Mutating a minibinder against a Brachypodium protein

The target is the reverse transcriptase zinc-binding domain-containing protein of Brachypodium distachyon.

Target sequence: MVVGNGSSTLFWEDRWMDGRAISKLAPALYQLISKRTCKSRNVNEALADQRWIRDIRGALGPVALWQYIQIRNLVRDVLLTDAADVLQIWI

Starting binder: SDEEEYYKAHEEFADKLMEVDLKDGNETKEDIEELKKLAYKYFKAMEKAGRDNPDMIRFIKDVLSL

In silico complex, binder last:
Amino acid sequence: MVVGNGSSTLFWEDRWMDGRAISKLAPALYQLISKRTCKSRNVNEALADQRWIRDIRGALGPVALWQYIQIRNLVRDVLLTDAADVLQIWI
Amino acid sequence: SDEEEYYKAHEEFADKLMEVDLKDGNETKEDIEELKKLAYKYFKAMEKAGRDNPDMIRFIKDVLSL
């Protein structure tokens, strides 16, 4: 997915980080996220007021802290636009 | 023990980092100073427990502009 406004892209499970899903970049952190959130939290909601951080349930172990810092740094630079999200497909 | 101190310092730093990040630009100078204090406590606990992690230390220092 190429993110525009982030409303059609799942934060954890869609491949929106340079073709990579956050669930694959941060699997220990992902395990602390409820399945309902993983299937519903879009990028727009997740970045608003740092909602993705509030979605984390439980304590960060050492591996999860490492992954948290990496995701934190990646998402701080994301800028949303007014454009619709685009699925990158070559047909 | 050194191991117990390590895990406690880890937890304290991690919890404070998330708390400060949730403030999303509204954190105080006191928040930042406490986070730096907990970071150095965590670095020292790593060394004492033989769990030194240079990559983690570098990333935390980058986050805190140390």
């Amino acid at each position: 997915m190429v993110v525009g406004n982030g409303s059609s892209t799942l934060f954890w499970e869609d491949r929106w980080m340079d073709g990579r899903a956050i669930s694959k970049l941060a699997p220990a952190l992902y395990q602390l996220i409820s399945k309902r959130t993983c299937k519903s939290r879009n990028v727009n909601e997740a970045l608003a007021d740092q909602r993705w951080i509030r979605d984390i349930r439980g304590a960060l172990g050492p591996v999860a802290l490492w992954q948290y810092i990496q995701i934190r740094n990646l998402v701080r630079d994301v800028l949303l636009t007014d454009a619709a999200d685009v699925l990158q497909i070559w047909i | 023990s050194d191991e117990e101190e390590y895990y406690k310092a880890h937890e304290e730093f991690a919890d404070k980092l998330m708390e400060v990040d949730l403030k999303d630009g509204n954190e105080t100078k006191e928040d930042i100073e406490e986070l730096k204090k907990l970071a150095y406590k965590y670095f020292k606990a790593m060394e004492k427990a033989g769990r030194d992690n240079p990559d983690m230390i570098r990333f935390i220092k980058d986050v805190l502009s140390l």

Every structure and effect on binding described here comes from computation rather than experiment.

What does A9S do in the binder's first helix?

Result: A predicted gain makes this variant the incumbent, the design that subsequent mutations build on and are compared with. Neither alanine nor serine steadily touches the target, so the effect is presumably indirect. Binder H10 adds a hydrogen bond to the backbone of target G61, while binder M56 and F59 pick up target I69.

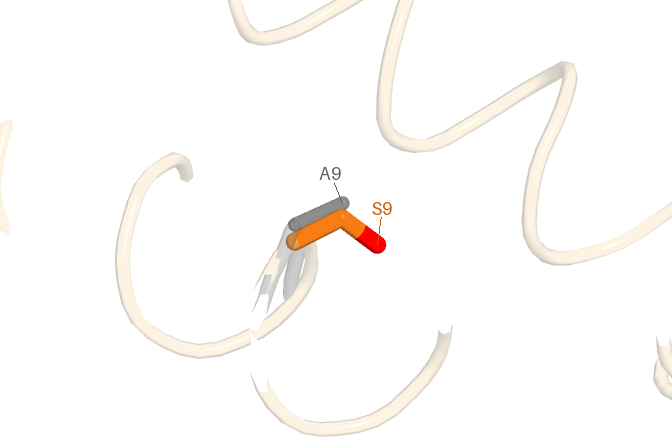
A9S is shown with the old side chain gray and the new one orange; target residues, otherwise blue, are too distant to appear. Each close-up shows one of several predicted models, with close polar atoms joined by dashes; the description keeps to bonds found in a majority of the models.

How does Y7W/H10R/L22Y/Y42E fare?

Result: The predicted loss is large. In the first helix, R10 trades histidine's hydrogen bonds to the target backbone at L60 and G61 for one at P62, while binder W7 and Y22 keep their predecessors' partners. In the second helix, E42 gives up a faint contact with target L65. No single mutation can be blamed.

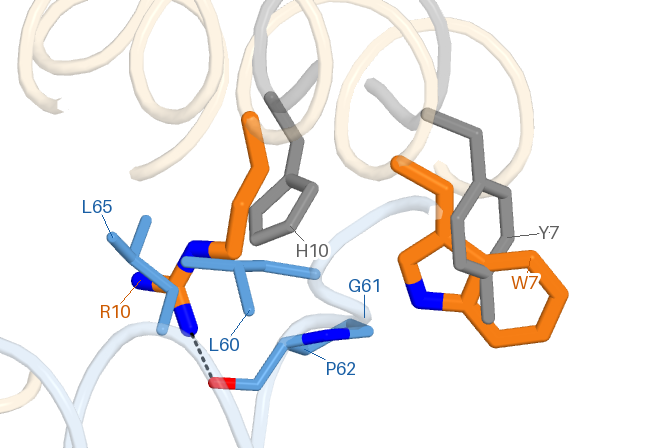
H10R and Y7W appear with target L60, G61, P62 and L65.

What happens with Y6Q/F13L/M18F/M56G?

Result: This step brings a large predicted loss. Binder F18 adds target I56 to its partners, but binder L13 only grazes target L65, and glycine in the third helix erases M56's packing against target L65, W66 and I69. Thinner hydrophobic coverage is a plausible cause.

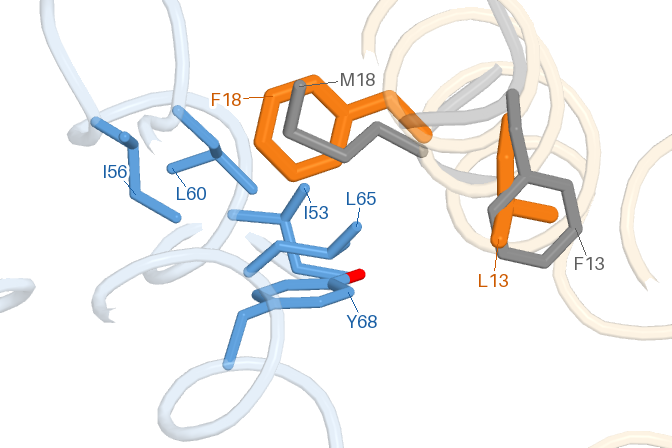
M18F and F13L are drawn with target I53, I56, L60, L65 and Y68.

What about D52P, in a binder loop?

Result: Predicted binding is essentially unchanged, and the incumbent stays. Neither residue makes lasting contact with the target.

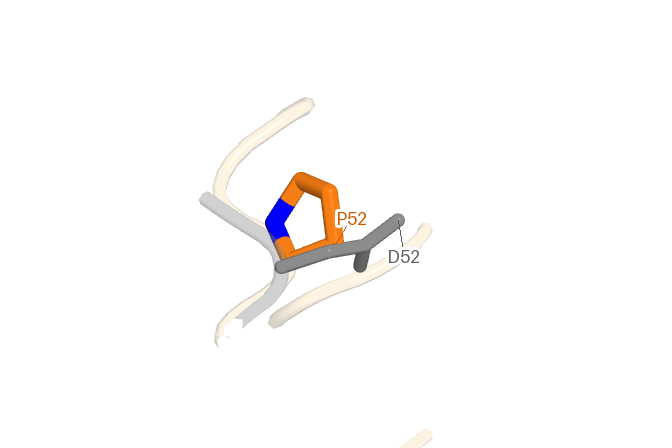
D52P is shown with no target residue nearby.

Where does Y6E/F59Y lead?

Result: It leads to a large predicted loss. Binder position 6 loses a glancing contact with target P62. In the third helix, Y59 meets target W66, I69 and Q70 where phenylalanine meets I69 and R72, and binder M56 comes off target I69. Either mutation could contribute.

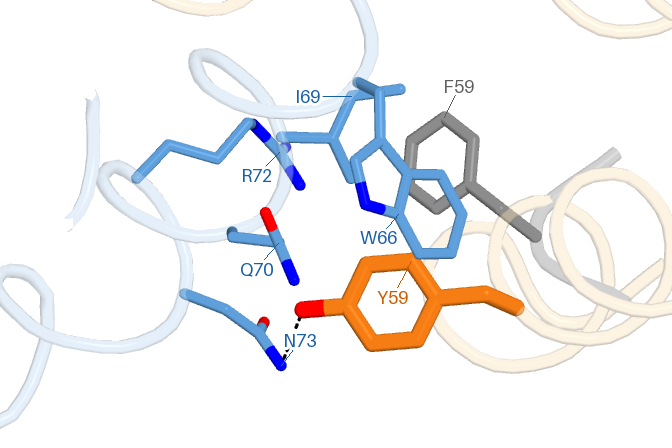
F59Y appears among target W66, I69, Q70, R72 and N73.

What is the effect of H10Y/D21N?

Result: A large loss is predicted, and the binder cannot be placed reliably. In the incumbent, H10 hydrogen-bonds to the target backbone, while binder D21 forms a hydrogen bond with target Y68 and a salt bridge with target R72. Asparagine lacks the charge for that bridge, which may be part of the cost.

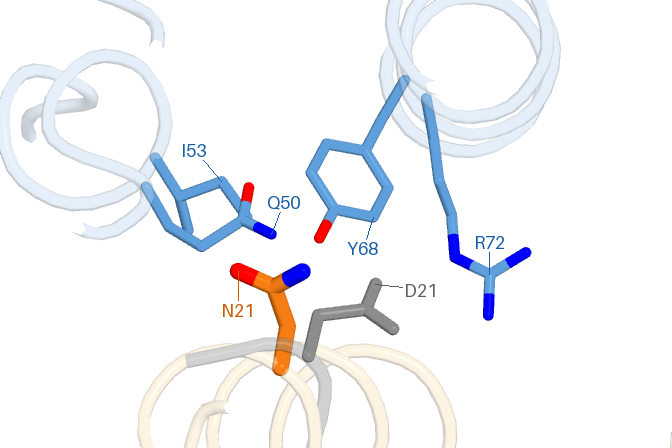
D21N is overlaid on the incumbent's pose beside target Q50, I53, Y68 and R72.

How does the first helix take M18V/D21G?

Result: The predicted loss is again large, with no trustworthy binding geometry. Valine probably lacks methionine's reach toward target I53, L60 and Y68, and glycine offers no carboxylate to target R72. Both also tend to suit helices poorly.

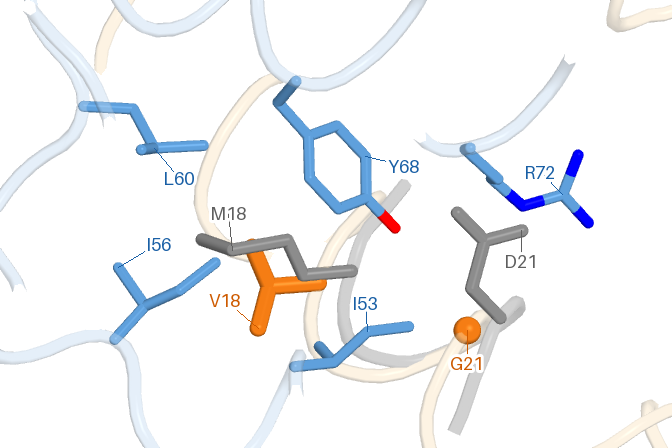
M18V and D21G are shown with target I53, I56, L60, Y68 and R72.

What does A14G change?

Result: It gives a predicted loss. The methyl group of binder A14 rests against target L60 and L65, whereas glycine only brushes L65. Even this small hydrophobic contact appears useful, though glycine may also loosen the first helix.

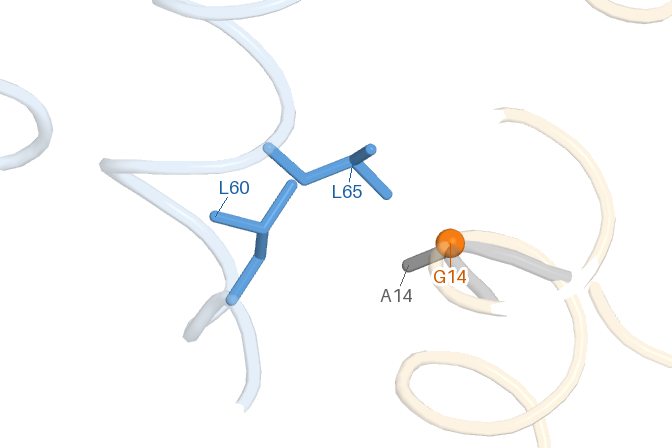
A14G is drawn beside target L60 and L65.

What comes of L22P, near the end of that helix?

Result: A large predicted loss follows. Leucine lies against target I53 and R54, but proline keeps only I53, and binder L17 and M56 both lose target I69. Proline cannot donate a backbone hydrogen bond, so it may distort the helix as well as shrink the contact.

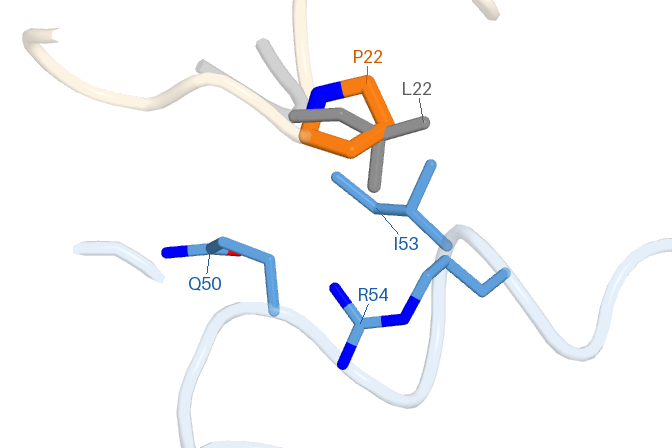
L22P appears with target Q50, I53 and R54.

How does F59Y behave alone?

Result: By itself it produces a large predicted loss. The ring leaves target I69 and R72 for W66, and binder M56 again loses target I69. The added hydroxyl seems to disturb this packing, which could also account for the Y6E/F59Y outcome.

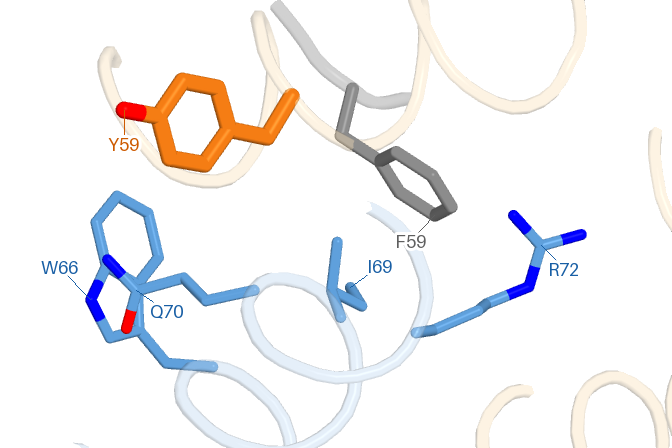
F59Y is shown with target W66, I69, Q70 and R72.

What follows from H10Q/A14K/L17S/L22G?

Result: The step yields a large predicted loss and leaves the binder's placement uncertain. All four positions lie on the first helix's contact face. Lysine may crowd target L60 and L65, and removing two leucines strips away hydrophobic surface, but these effects cannot be separated.

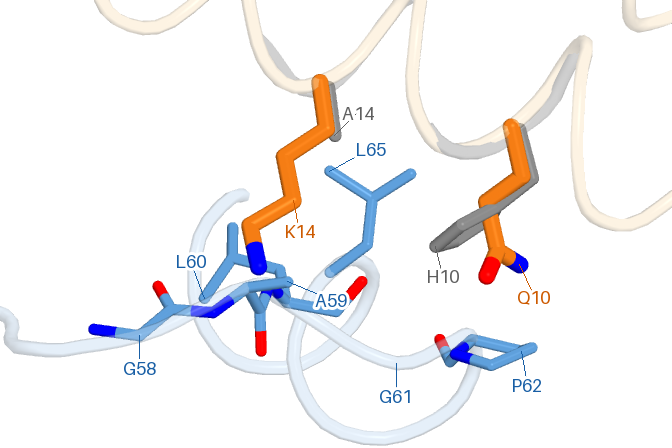
H10Q and A14K are overlaid on the incumbent's pose near target L60, G61, P62 and L65.

How does Y7V/F59L compare?

Result: It earns a predicted gain and becomes the incumbent, retaining A9S. Binder position 7 lets go of target P62, while binder L59 sits against target W66 and I69. Leucine keeps this site nonpolar, which may suit it, but neither mutation is tested alone. Binder M56 loses target I69 here too, so that change alone cannot explain the tyrosine results.

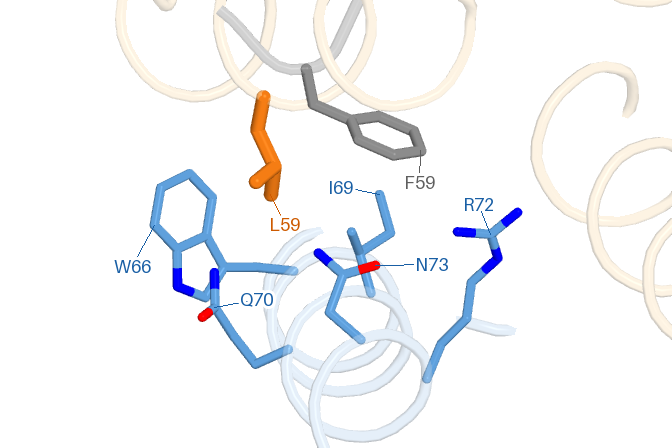
F59L is drawn with target W66, I69, Q70, R72 and N73.

What happens with L17Y/M18Q/D21N/D55E?

Result: There is a large predicted loss, without a dependable model of the complex. Polar glutamine replaces the methionine facing target I53, L60 and Y68, and the charge paired with target R72 disappears. Either could matter, as could the larger side chains at binder positions 17 and 55.

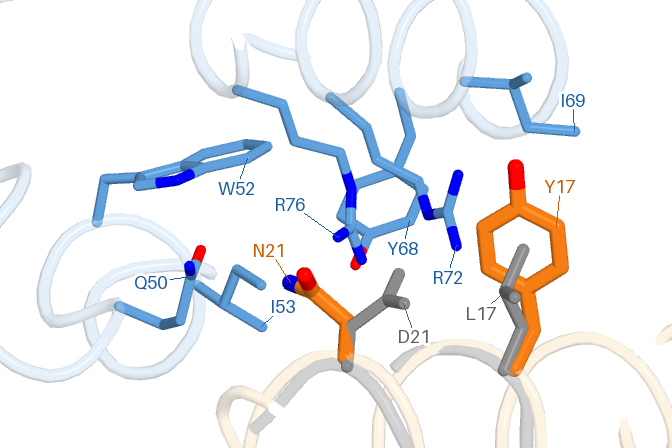
L17Y and D21N are overlaid on the incumbent's pose with target I53, Y68, I69, R72 and R76.

What does H10Y/D21Q/D24H/L59T do?

Result: The predicted loss is large, and the new contacts cannot be assigned. The binder again gives up its D21 carboxylate, along with the loop aspartate that hydrogen-bonds to target Q50 and the leucine against target W66 and I69.

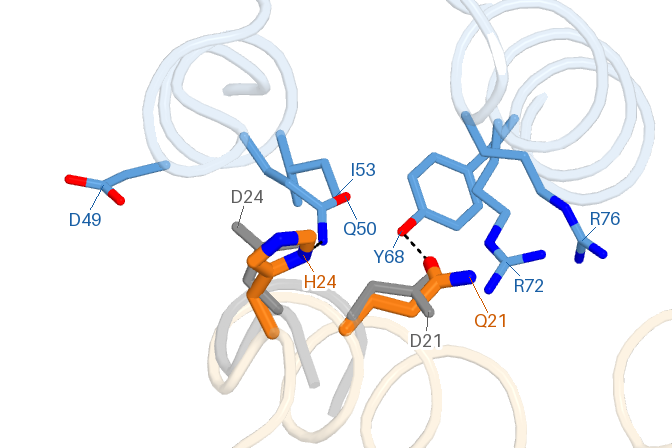
D21Q and D24H appear with target D49, Q50, Y68 and R72.

Where does A14G/D24E/D55Q/I60A lead?

Result: It ends in a large predicted loss and an unresolved binding arrangement. A14G, already unfavorable alone, probably contributes. The other mutations alter binder positions next to target Q50, W66 and I69, and their shares are unknown.

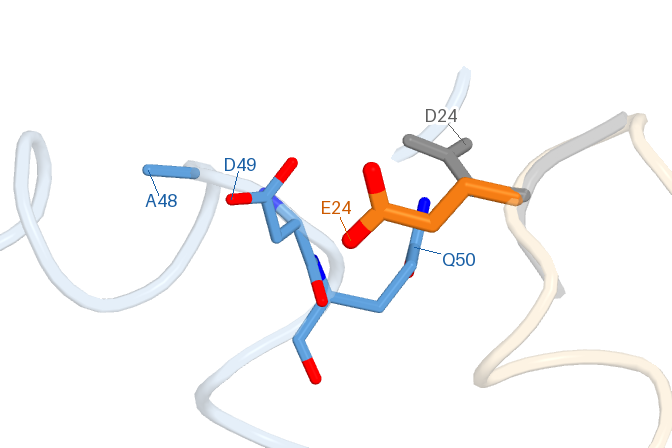
D24E is overlaid on the incumbent's pose beside target A48, D49 and Q50.

What about K48R/D62Y, in the second and third helices?

Result: A large loss is predicted. Neither position steadily touches the target before or after, so direct contacts offer no explanation. Binder A14 loses target L60 and binder L17 loses target Y68, suggesting an indirect shift.

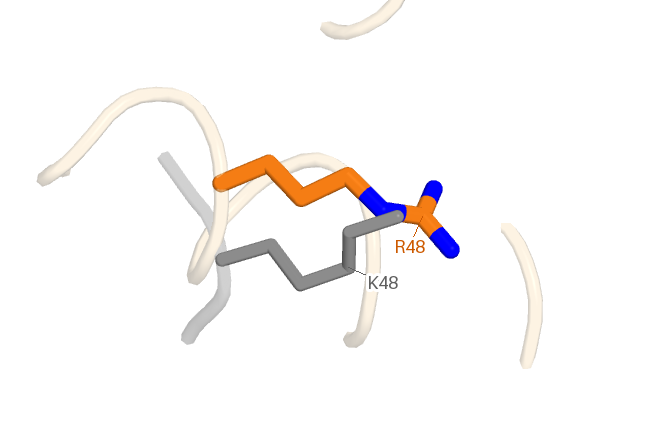
K48R is shown with no target residue within drawing range.

How does H10A/L17K/L59F/S65A fare?

Result: A predicted gain makes it the incumbent. Binder A10 keeps target P62 but lacks histidine's hydrogen bond, while binder Y6 and V7 now meet P62 and binder E11 meets target A59. The smaller residue may let this stretch of helix settle closer.

Binder K17 exchanges packing against target Y68 and I69 for a spot near the like-charged target R72, which hardly explains a gain. The restored F59 touches target I69, and binder A65 has no steady partner. The credit belongs to the combination.

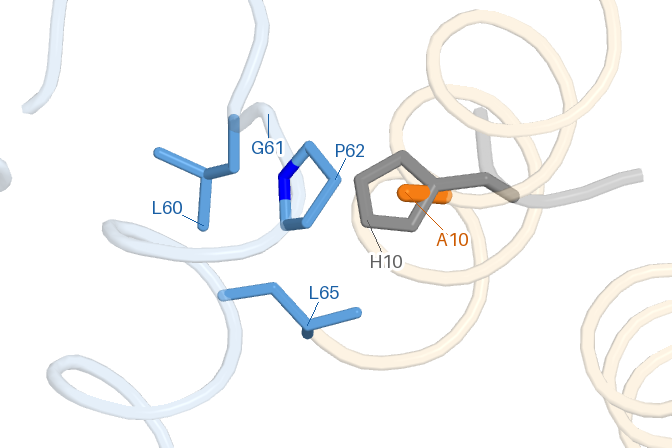
H10A is drawn with target L60, G61, P62 and L65.

What is the effect of D21E/L22I/D24E/Y42V?

Result: The outcome is a large predicted loss, with no reliable placement. Glutamate preserves the charge at binder position 21 but may be too long for the arrangement with target Y68 and R72. Altered packing of binder position 22 against target I53 and R54, or of binder position 42 against target L65, could equally contribute.

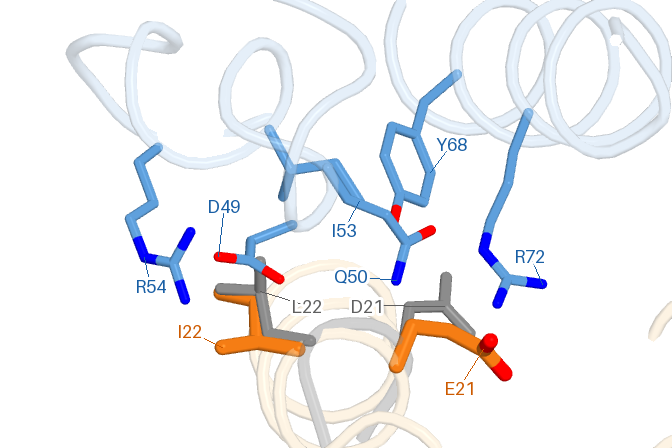
D21E and L22I are overlaid on the incumbent's pose with target Q50, I53, R54, Y68 and R72.

The best design overall carries Y7V/A9S/H10A/L17K/S65A, with a large predicted gain over the start and a confidently modelled interface.

Final binder: SDEEEYVKSAEEFADKKMEVDLKDGNETKEDIEELKKLAYKYFKAMEKAGRDNPDMIRFIKDVLAL

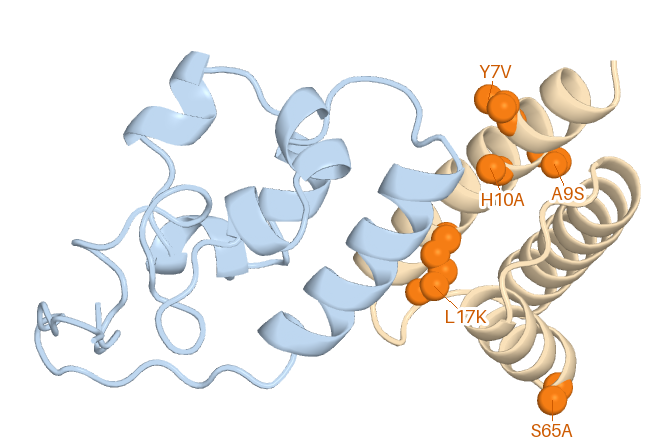
The final complex shows the target in pale blue and the binder in pale orange, with side chains that differ from the start as orange spheres.

What does this target want from a binder?

The predictions favor a largely hydrophobic face. On the first helix, F13, a small A14, a long M18 and L22 cover target I53, L60, L65 and Y68. On the third, M56 and a nonpolar residue at 59, phenylalanine or leucine, cover target L65, W66 and I69. Binder Y6, V7 and A10 gather around target P62; histidine at 10 and leucine at 17 are dispensable, at least in the final combination.

The predictions also favor keeping binder D21 as the polar partner of target Y68 and R72. Every variant replacing it shows a large predicted loss, though each carries other mutations too. The clearest things to avoid in the binder, each unfavorable on its own, are glycine at 14, proline at 22 and tyrosine at 59.